# Fitting a minibinder to a diguanylate cyclase

The surface covered by the binder combined helices and neighbouring loops of a diguanylate cyclase from Pseudoalteromonas phenolica, mixing charged, polar and hydrophobic side chains. All structures and binding outcomes described here were computed, and none was measured by experiment.

Target sequence, possibly a single domain: MIHDERKLVEKLNFEIDKRKKLEEKLSYEANHDHLTKLGNRKSCFENFENITKTLPFLLYFDLDNFKIANDKFGHKTGDKVLVDIAQSMCDSFGQNNCFRLGGDEFIAFSKAYPQDIELLRRTLLEPILEFGVGISIGVAKAEDGLTPDEIMHLADENMYKDKAHKIIRHQSRT

Starting binder, 82 residues: SEELVKRISDKIKEANPDMMEIVSDIYNVLFNGEGPLASEEDAKLSEDEKAAKFAKRASRAAVANGLQIQGAIKELVEEDAQ

Backbone model:
């Protein structure tokens, strides 16, 4: 009698544990990008205000010439580029502080403004240099009175300015 | 080696203790297969190969966070290879 009740409790606990693990897996998949395993757009915005309490600098990233690299080397190589840049970002900012919004757009959060943007750029690009892919970087600080959308917009604008300056510099060197 | 990993981690901790979560993430990915970017290729590496990869990734993290200890990390790697 007591032996049978203990076996039933053990079986129930095993099933509860299995359900908890499945729920954790489904939650993980709902909040992470399948290819890069970074946080997705949904988790970025859901956690934005909590993250920026301790990591107030948002870095917005866009890969330069990614479509050209995809077309030249094929989509499998493009996926490898995305995975490799995601790894460089995790090494730089921490794996829980990096997000992929879609395509070739990424976000990281940092405690401090990058002291040397050009060194950061070279460091991030090092594993993918052979594919002719660059990276544009925009930084904004989360401050009281700004919404997540406003901070994102500022970072996106700064990223676009960085992209535009590289295009002008490249053309003038030809 | 385990000693190389510890010495690099100690250098980073001395320079910026706030980076220790990043350092721990790199370690767990390479040595424990834990984290979103753990790979089967990395799991097949020897312990010495993992330590070398740890040193390279930790050096990148240090650069990204404004630390100028890449030379010190390189020296530790070279000493361990002897």
């Amino acid at each position: 009698m007591i032996h049978d009740e203990r076996k039933l409790v053990e079986k129930l606990n095993f099933e509860i544990d299995k359900r908890k693990k499945l729920e954790e897996k489904l939650s993980y998949e709902a909040n992470h990008d399948h290819l890069t395993k970074l946080g997705n757009r949904k988790s970025c915005f859901e956690n934005f205000e909590n993250i920026t309490k301790t990591l107030p600098f948002l870095l917005y990233f866009d890969l330069d010439n990614f479509k050209i690299a995809n077309d030249k080397f094929g989509h499998k190589t493009g996926d490898k580029v995305l995975v490799d840049i995601a790894q460089s970002m995790c090494d730089s900012f921490g794996q829980n502080n990096c997000f992929r919004l879609g395509g070739d757009e990424f976000i990281a959060f940092s405690k401090a403004y990058p002291q040397d943007i050009e060194l950061l750029r070279r460091t991030l690009l090092e594993p993918i240099l052979e594919f002719g892919v660059g990276i544009s970087i925009g930084v904004a600080k989360a401050e009281d009175g700004l919404t997540p959308d406003e901070i994102m917009h500022l970072a996106d604008e700064n990223m676009y300015k960085d992209k535009a300056h590289k295009i002008i510099r490249h053309q003038s060197r030809t | 080696s385990e000693e190389l990993v510890k010495r690099i981690s100690d250098k980073i901790k001395e320079a910026n203790p706030d980076m220790m979560e990043i350092v721990s993430d790199i370690y767990n990915v390479l040595f424990n297969g834990e984290g979103p970017l753990a790979s089967e290729e990395d799991a097949k590496l020897s312990e010495d190969e993992k330590a070398a990869k740890f040193a390279k990734r930790a050096s990148r993290a240090a650069v990204a966070n404004g630390l100028q200890i890449q030379g010190a990390i390189k020296e530790l790697v070279e000493e361990d290879a002897q």

The binder initially met this surface through its first helix, a loop and its third helix. Its Asp18, Lys56, Arg57 and Arg60 formed salt bridges, while Ile22, Pro36, Leu37, Val63 and Ala64 supplied nonpolar contacts. At each step, a script made two swaps in the running best.

## Step 1: P36D and A64L

The P36D and A64L substitutions reduced predicted affinity for the target. The binder's loop residue Pro36 had rested against target Lys37 and Gln95, and its Ala64, in helix 3, against target Ser92. The variant could not be placed reliably. Aspartate may have loosened the loop, or leucine may have needed more room, but the paired swaps left the cause open. Neither was kept.

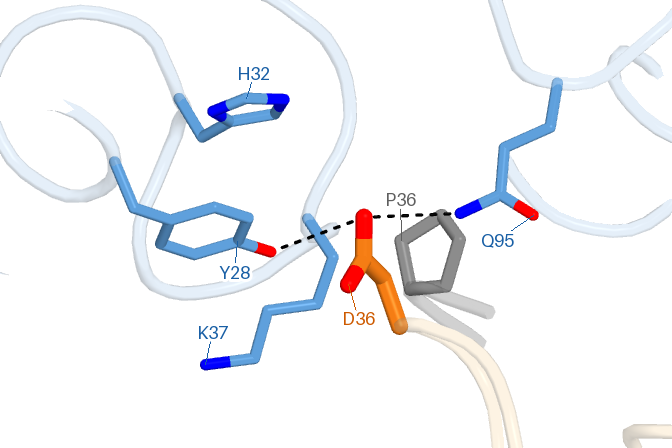
P36D near target Tyr28, His32, Lys37 and Gln95, with the old side chain gray, the new one orange and target residues blue. The close-ups each come from a single predicted structure, whose polar contacts are dashed; the text counts only contacts that most of the models share.

## Step 2: K56N and R57H

With K56N and R57H in helix 3, predicted affinity fell sharply relative to the starting design, still the running best. Binder Lys56 had formed a salt bridge with target Glu126, while Arg57 had paired with target Asp91 and hydrogen-bonded to Gln87. No dependable binding position emerged, plausibly because shorter, largely uncharged side chains suited this acidic patch poorly. Both swaps were discarded.

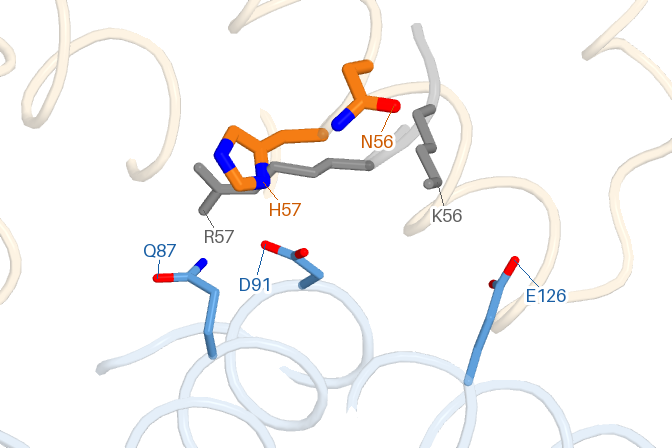
K56N and R57H with target Gln87, Asp91 and Glu126.

## Step 3: P17K and I22K

The binder carrying P17K and I22K was predicted to bind far more strongly than the running best. In helix 1, Ile22 had lain against target Phe93 and Gly94. Lys22 still touched Gly94 and added a hydrogen bond to the backbone of target Ser92, as a long side chain with a donor at its tip can. Position 17 made no lasting target contact before or after, though removing proline may have steadied the helix.

The binder also shifted. Its Glu14 paired with target Lys111, Pro36 moved from target Lys37 to Tyr28, and Arg60 reached target Ser88. Its Leu37 lost target Gln87, and Asn65 lost its hydrogen bond to the Ser92 backbone. Neither swap could be credited alone, and both entered the running best.

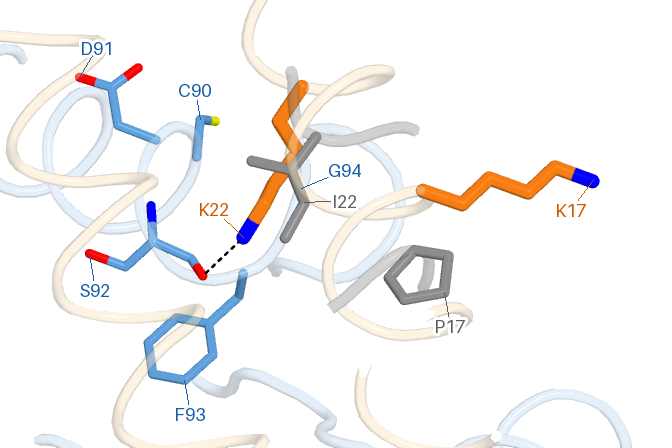
I22K and P17K with target residues Cys90 through Gly94.

## Step 4: D18N and Q68E

Following D18N and Q68E, the binder was expected to bind less tightly. Asp18, in helix 1, had formed a salt bridge with target Lys111, which neutral Asn18 only grazed. In helix 3, Glu68 touched that lysine as Gln68 had, but formed no replacement bridge. The lost charge pair was the likeliest explanation, and the running best stood.

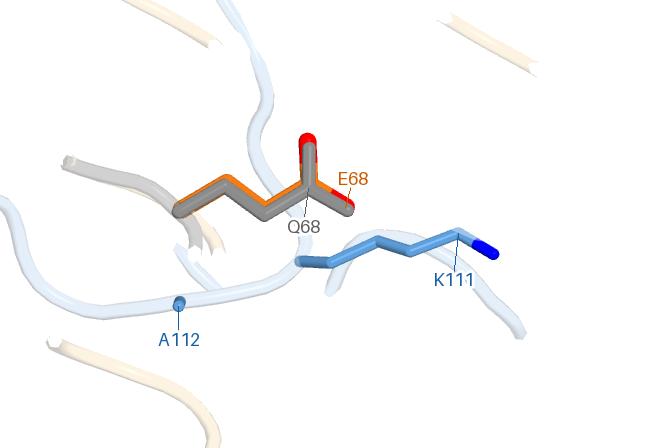
Q68E beside target Lys111 and Ala112.

## Step 5: A64L and I73T

For A64L and I73T, the prediction was better binding. Binder Ala64 had touched only target Ser92, whereas the larger leucine also reached Phe93, a suitable hydrophobic partner. Further along helix 3, Leu67 gained target Pro114, and Gln68 exchanged its contact with target Lys111 for a hydrogen bond to Ser110. Position 73 had no persistent target contact in either form.

Both swaps joined the running best. Leucine's success here cast suspicion on P36D in step 1, although the binder had changed in between.

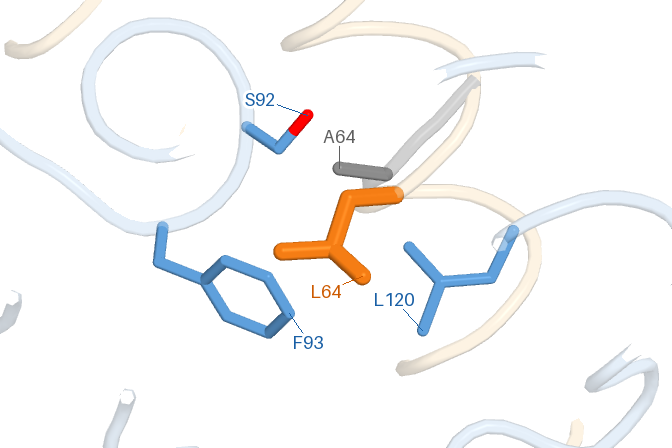
A64L with target Ser92, Phe93 and Leu120.

## Step 6: Q70S and E75R

The Q70S/E75R mutant looked like a large setback in the prediction. In helix 3, Gln70 had leaned on target Gln115, and Glu75 had just brushed target Phe57. The variant found no reliable placement. Shortening one side chain and reversing the other's charge could each have mattered, but these modest contacts did not explain so large a loss. Both swaps were dropped.

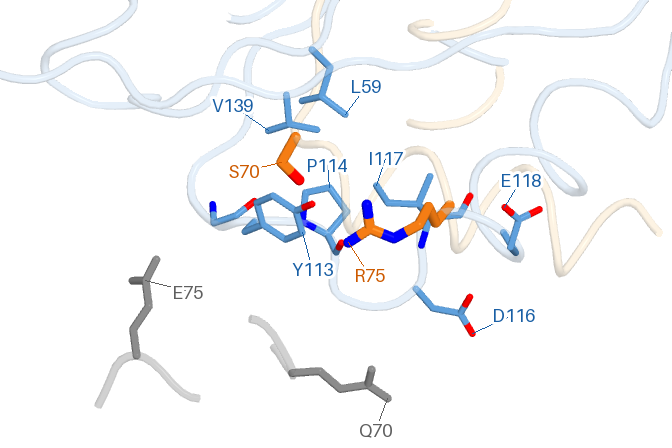
Q70S and E75R overlaid on the earlier design's pose, with target residues including Ala112, Tyr113, Pro114 and Asp116.

## Step 7: D18F and L37Y

The D18F and L37Y substitutions lowered computed affinity. Binder Phe18 touched target Phe93 but gave up the salt bridge to Lys111. In the binder's loop, Tyr37 met the same target residues as leucine had: Lys37, Cys90 and Gln95. Binder Lys56 gained packing against target Glu126, while Pro36 lost target Tyr28. As in step 4, the decline suggested that the negative charge at position 18 was useful. The running best was unchanged.

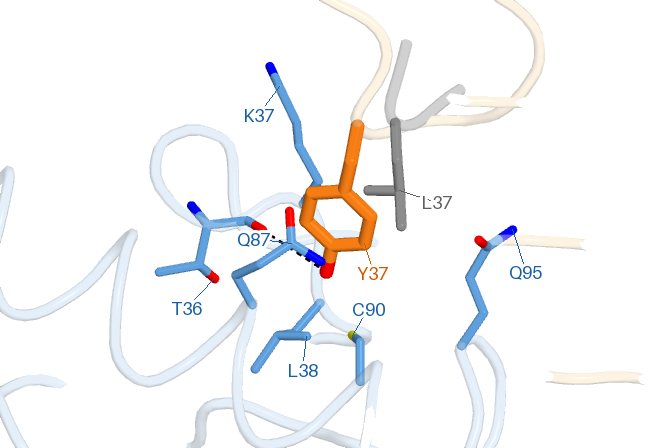
L37Y with target residues including Lys37, Gln87, Cys90 and Gln95.

## Step 8: V63S and L64I

For the variant with V63S and L64I, predicted affinity dropped far below the running best. Binder Val63 had nestled against target Leu119 and Thr123, and Leu64 against Ser92 and Phe93. The new complex could not be modelled with confidence. Serine removed hydrophobic surface and isoleucine moved a branch close to the helix backbone, so either might have spoiled the fit. Neither was retained.

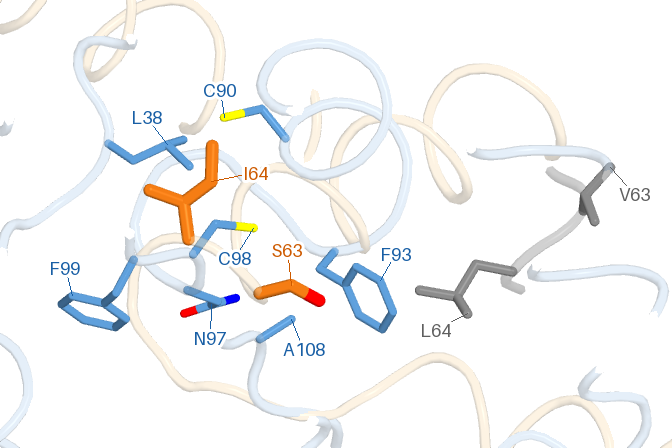
V63S and L64I overlaid on the earlier design's pose, with target residues including Leu38, Cys90 and Phe93.

## Step 9: R57Q and V63I

The binder bearing R57Q and V63I was predicted to bind much more weakly, and its position became uncertain. Glutamine lacked the charge with which Arg57 had engaged target Asp91. Isoleucine was hydrophobic like Val63, but its extra carbon may have crowded target Leu119 and Thr123. The two effects could not be separated, and the running best stayed.

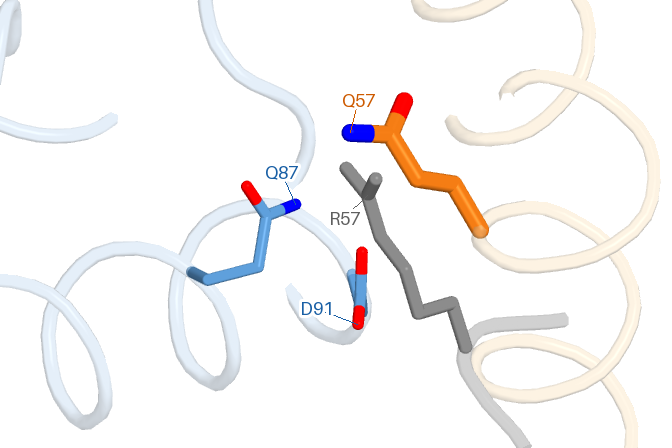
R57Q with target Gln87 and Asp91.

## Step 10: K56Y and E75F

After K56Y and E75F, the binder was expected to bind far less tightly. Its Tyr56 touched and hydrogen-bonded to target Glu126, but could not reproduce lysine's salt bridge. Phe75 lost even the faint contact with target Phe57, and binder Leu67 lost target Pro114. Together with step 2, this suggested a preference for positive charge at position 56, though the swap at 75 may have contributed. Both were rejected.

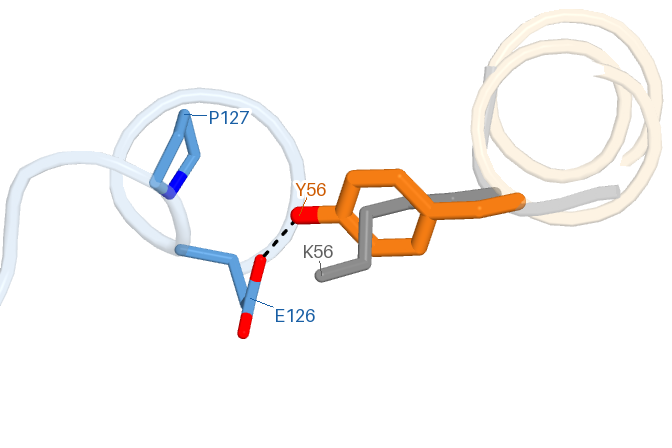
K56Y beside target Glu126 and Pro127.

## Step 11: R57A and L67M

For R57A and L67M, the forecast was worse binding. Binder Ala57 still touched target Asp91 but lost the salt bridge and the contact with Gln87. Flexible Met67 kept leucine's target partners, Pro114, Asp116 and Leu120, and added Leu119. Binder Leu64 gained target Leu120, and Gln68 returned from target Ser110 to Lys111, while Leu37 lost target Lys37 and Val63 lost target Thr123.

The complex thus survived without Arg57, although the added packing apparently did not offset the losses. Neither swap was adopted.

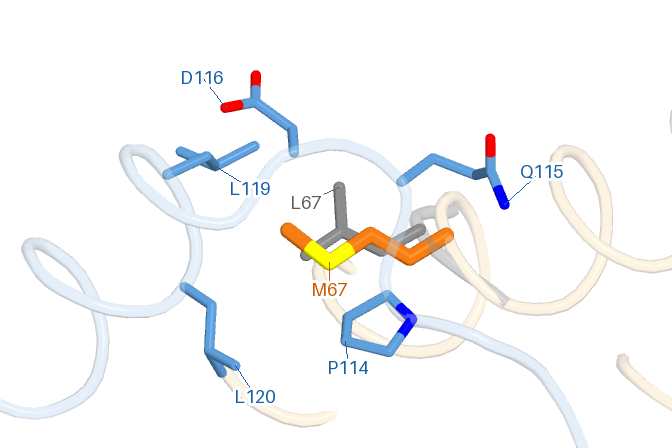
L67M with target Pro114, Gln115, Asp116, Leu119 and Leu120.

## Step 12: K22Y and L64Q

The K22Y/L64Q mutant appeared far weaker in the prediction, with no trustworthy binding position. Binder Lys22 had hydrogen-bonded to the backbone of target Ser92 and touched Phe93 and Gly94, while Leu64 had covered Ser92 and Phe93. A rigid ring at 22 and a polar amide at 64 probably disturbed this shared patch, in unknown proportions. The running best remained.

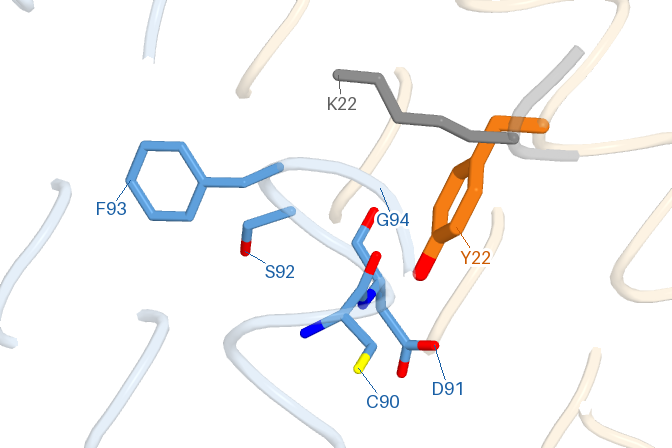
K22Y overlaid on the earlier design's pose, with target residues Cys90 through Gly94.

## Step 13: R57K and L67A

The R57K and L67A substitutions greatly reduced predicted affinity and left the binder's placement unresolved. Lysine preserved the charge that had faced target Asp91, but not arginine's broad, flat tip. Alanine removed most of the side chain that had met target Pro114, Asp116 and Leu120. Since step 11 had kept a bound position with no charge at 57, the truncation at 67 seemed the likelier cause. Both swaps were set aside.

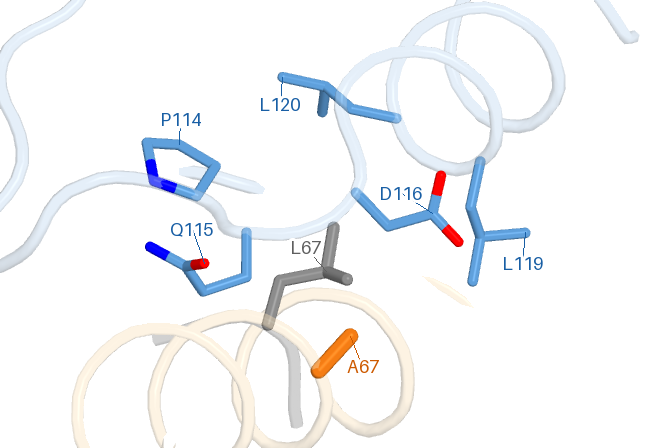
L67A overlaid on the earlier design's pose, with target Pro114, Gln115, Asp116, Leu119 and Leu120.

## Step 14: V5L and A15L

With V5L and A15L in helix 1, computed affinity rose relative to the running best. Ala15 had made no steady contact, but Leu15 reached target Lys111, whose long hydrocarbon stem can support nonpolar packing. Binder Leu64 also gained target Pro114, and Gln68 gained target Ala112. Position 5 remained without a regular target partner, though leucine may have favored the helix. Both swaps were carried forward.

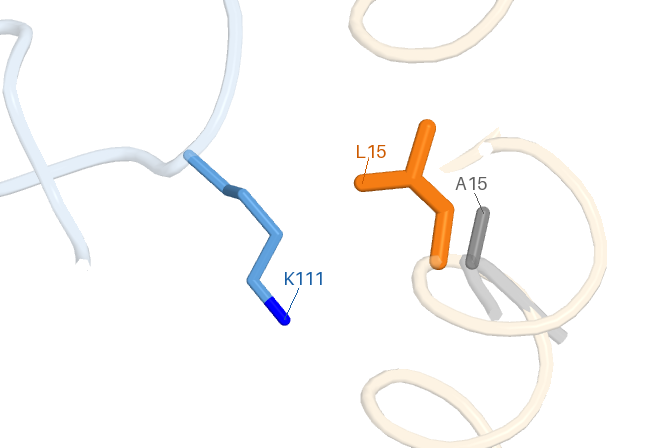
A15L beside target Lys111.

## Step 15: L67I and A72Y

The binder with L67I and A72Y in helix 3 was predicted to bind far more weakly than the running best. Ile67 kept target Pro114 and Leu120 and added Leu119, but lost Asp116 and a backbone-to-backbone hydrogen bond with Gln115. Tyr72 pressed against target Ala112, which alanine had only skimmed, and binder Leu64 lost target Pro114. The altered branching or the bulky ring may have eased the helix away from this loop. Neither swap was kept.

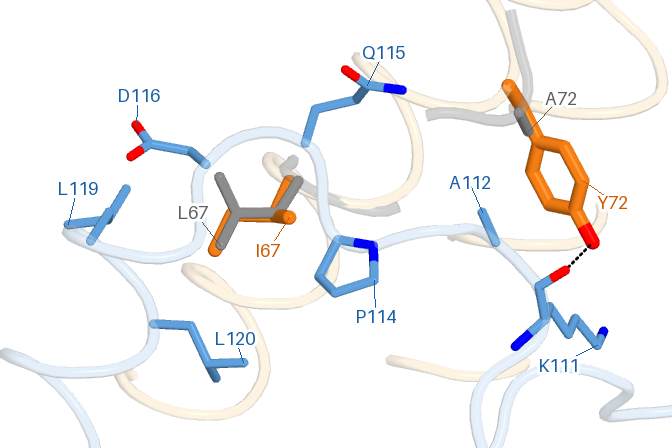
L67I and A72Y with target residues including Ala112, Pro114, Gln115, Asp116 and Leu120.

## What the target wanted from a binder

The best design came from step 14 and carried V5L, A15L, P17K, I22K, A64L and I73T. Its interface was modelled confidently, and its predicted binding was far better than that of the starting design.

Final sequence: SEELLKRISDKIKELNKDMMEKVSDIYNVLFNGEGPLASEEDAKLSEDEKAAKFAKRASRAAVLNGLQIQGATKELVEEDAQ

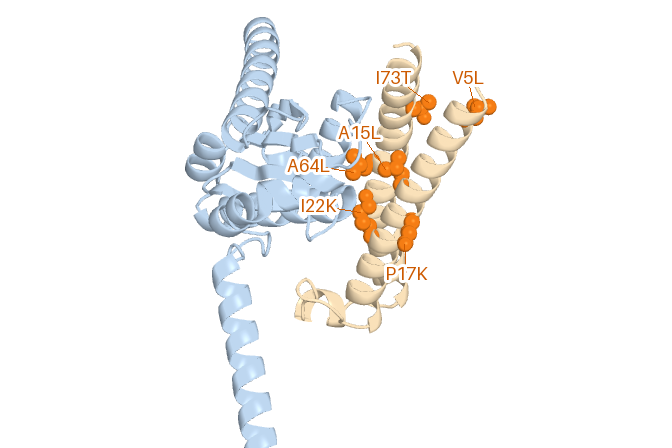
The final complex, with the target pale blue, the binder pale orange and side chains differing from the start shown as orange spheres.

The predictions favored a hydrophobic centre on helix 3: Val63 against target Leu119 and Thr123, Leu64 against Ser92, Phe93 and Pro114, and Leu67 against Pro114, Asp116 and Leu120. Around it, they favored complementary charges, with binder Lys56, Arg57 and Arg60 facing target Asp91 and Glu126, Asp18 facing target Lys111, and, in the final model, Glu75 facing target Lys141.

They also favored a long hydrogen-bond donor at binder position 22 for the backbone of target Ser92, and a leucine at 15 alongside target Lys111. Binder Gln68 and Gln70 met target Ser110 and Gln115, while the loop's Pro36 and Leu37 covered target Tyr28, Lys37 and Cys90.

The predictions disfavored removing charge at binder positions 18, 56, 57 or 75, and putting small or polar residues in the hydrophobic centre. Even isoleucine at 63, 64 or 67 accompanied large losses. Because every swap had a partner, these preferences remained inferences, but they pointed to side-chain shape mattering as much as hydrophobicity.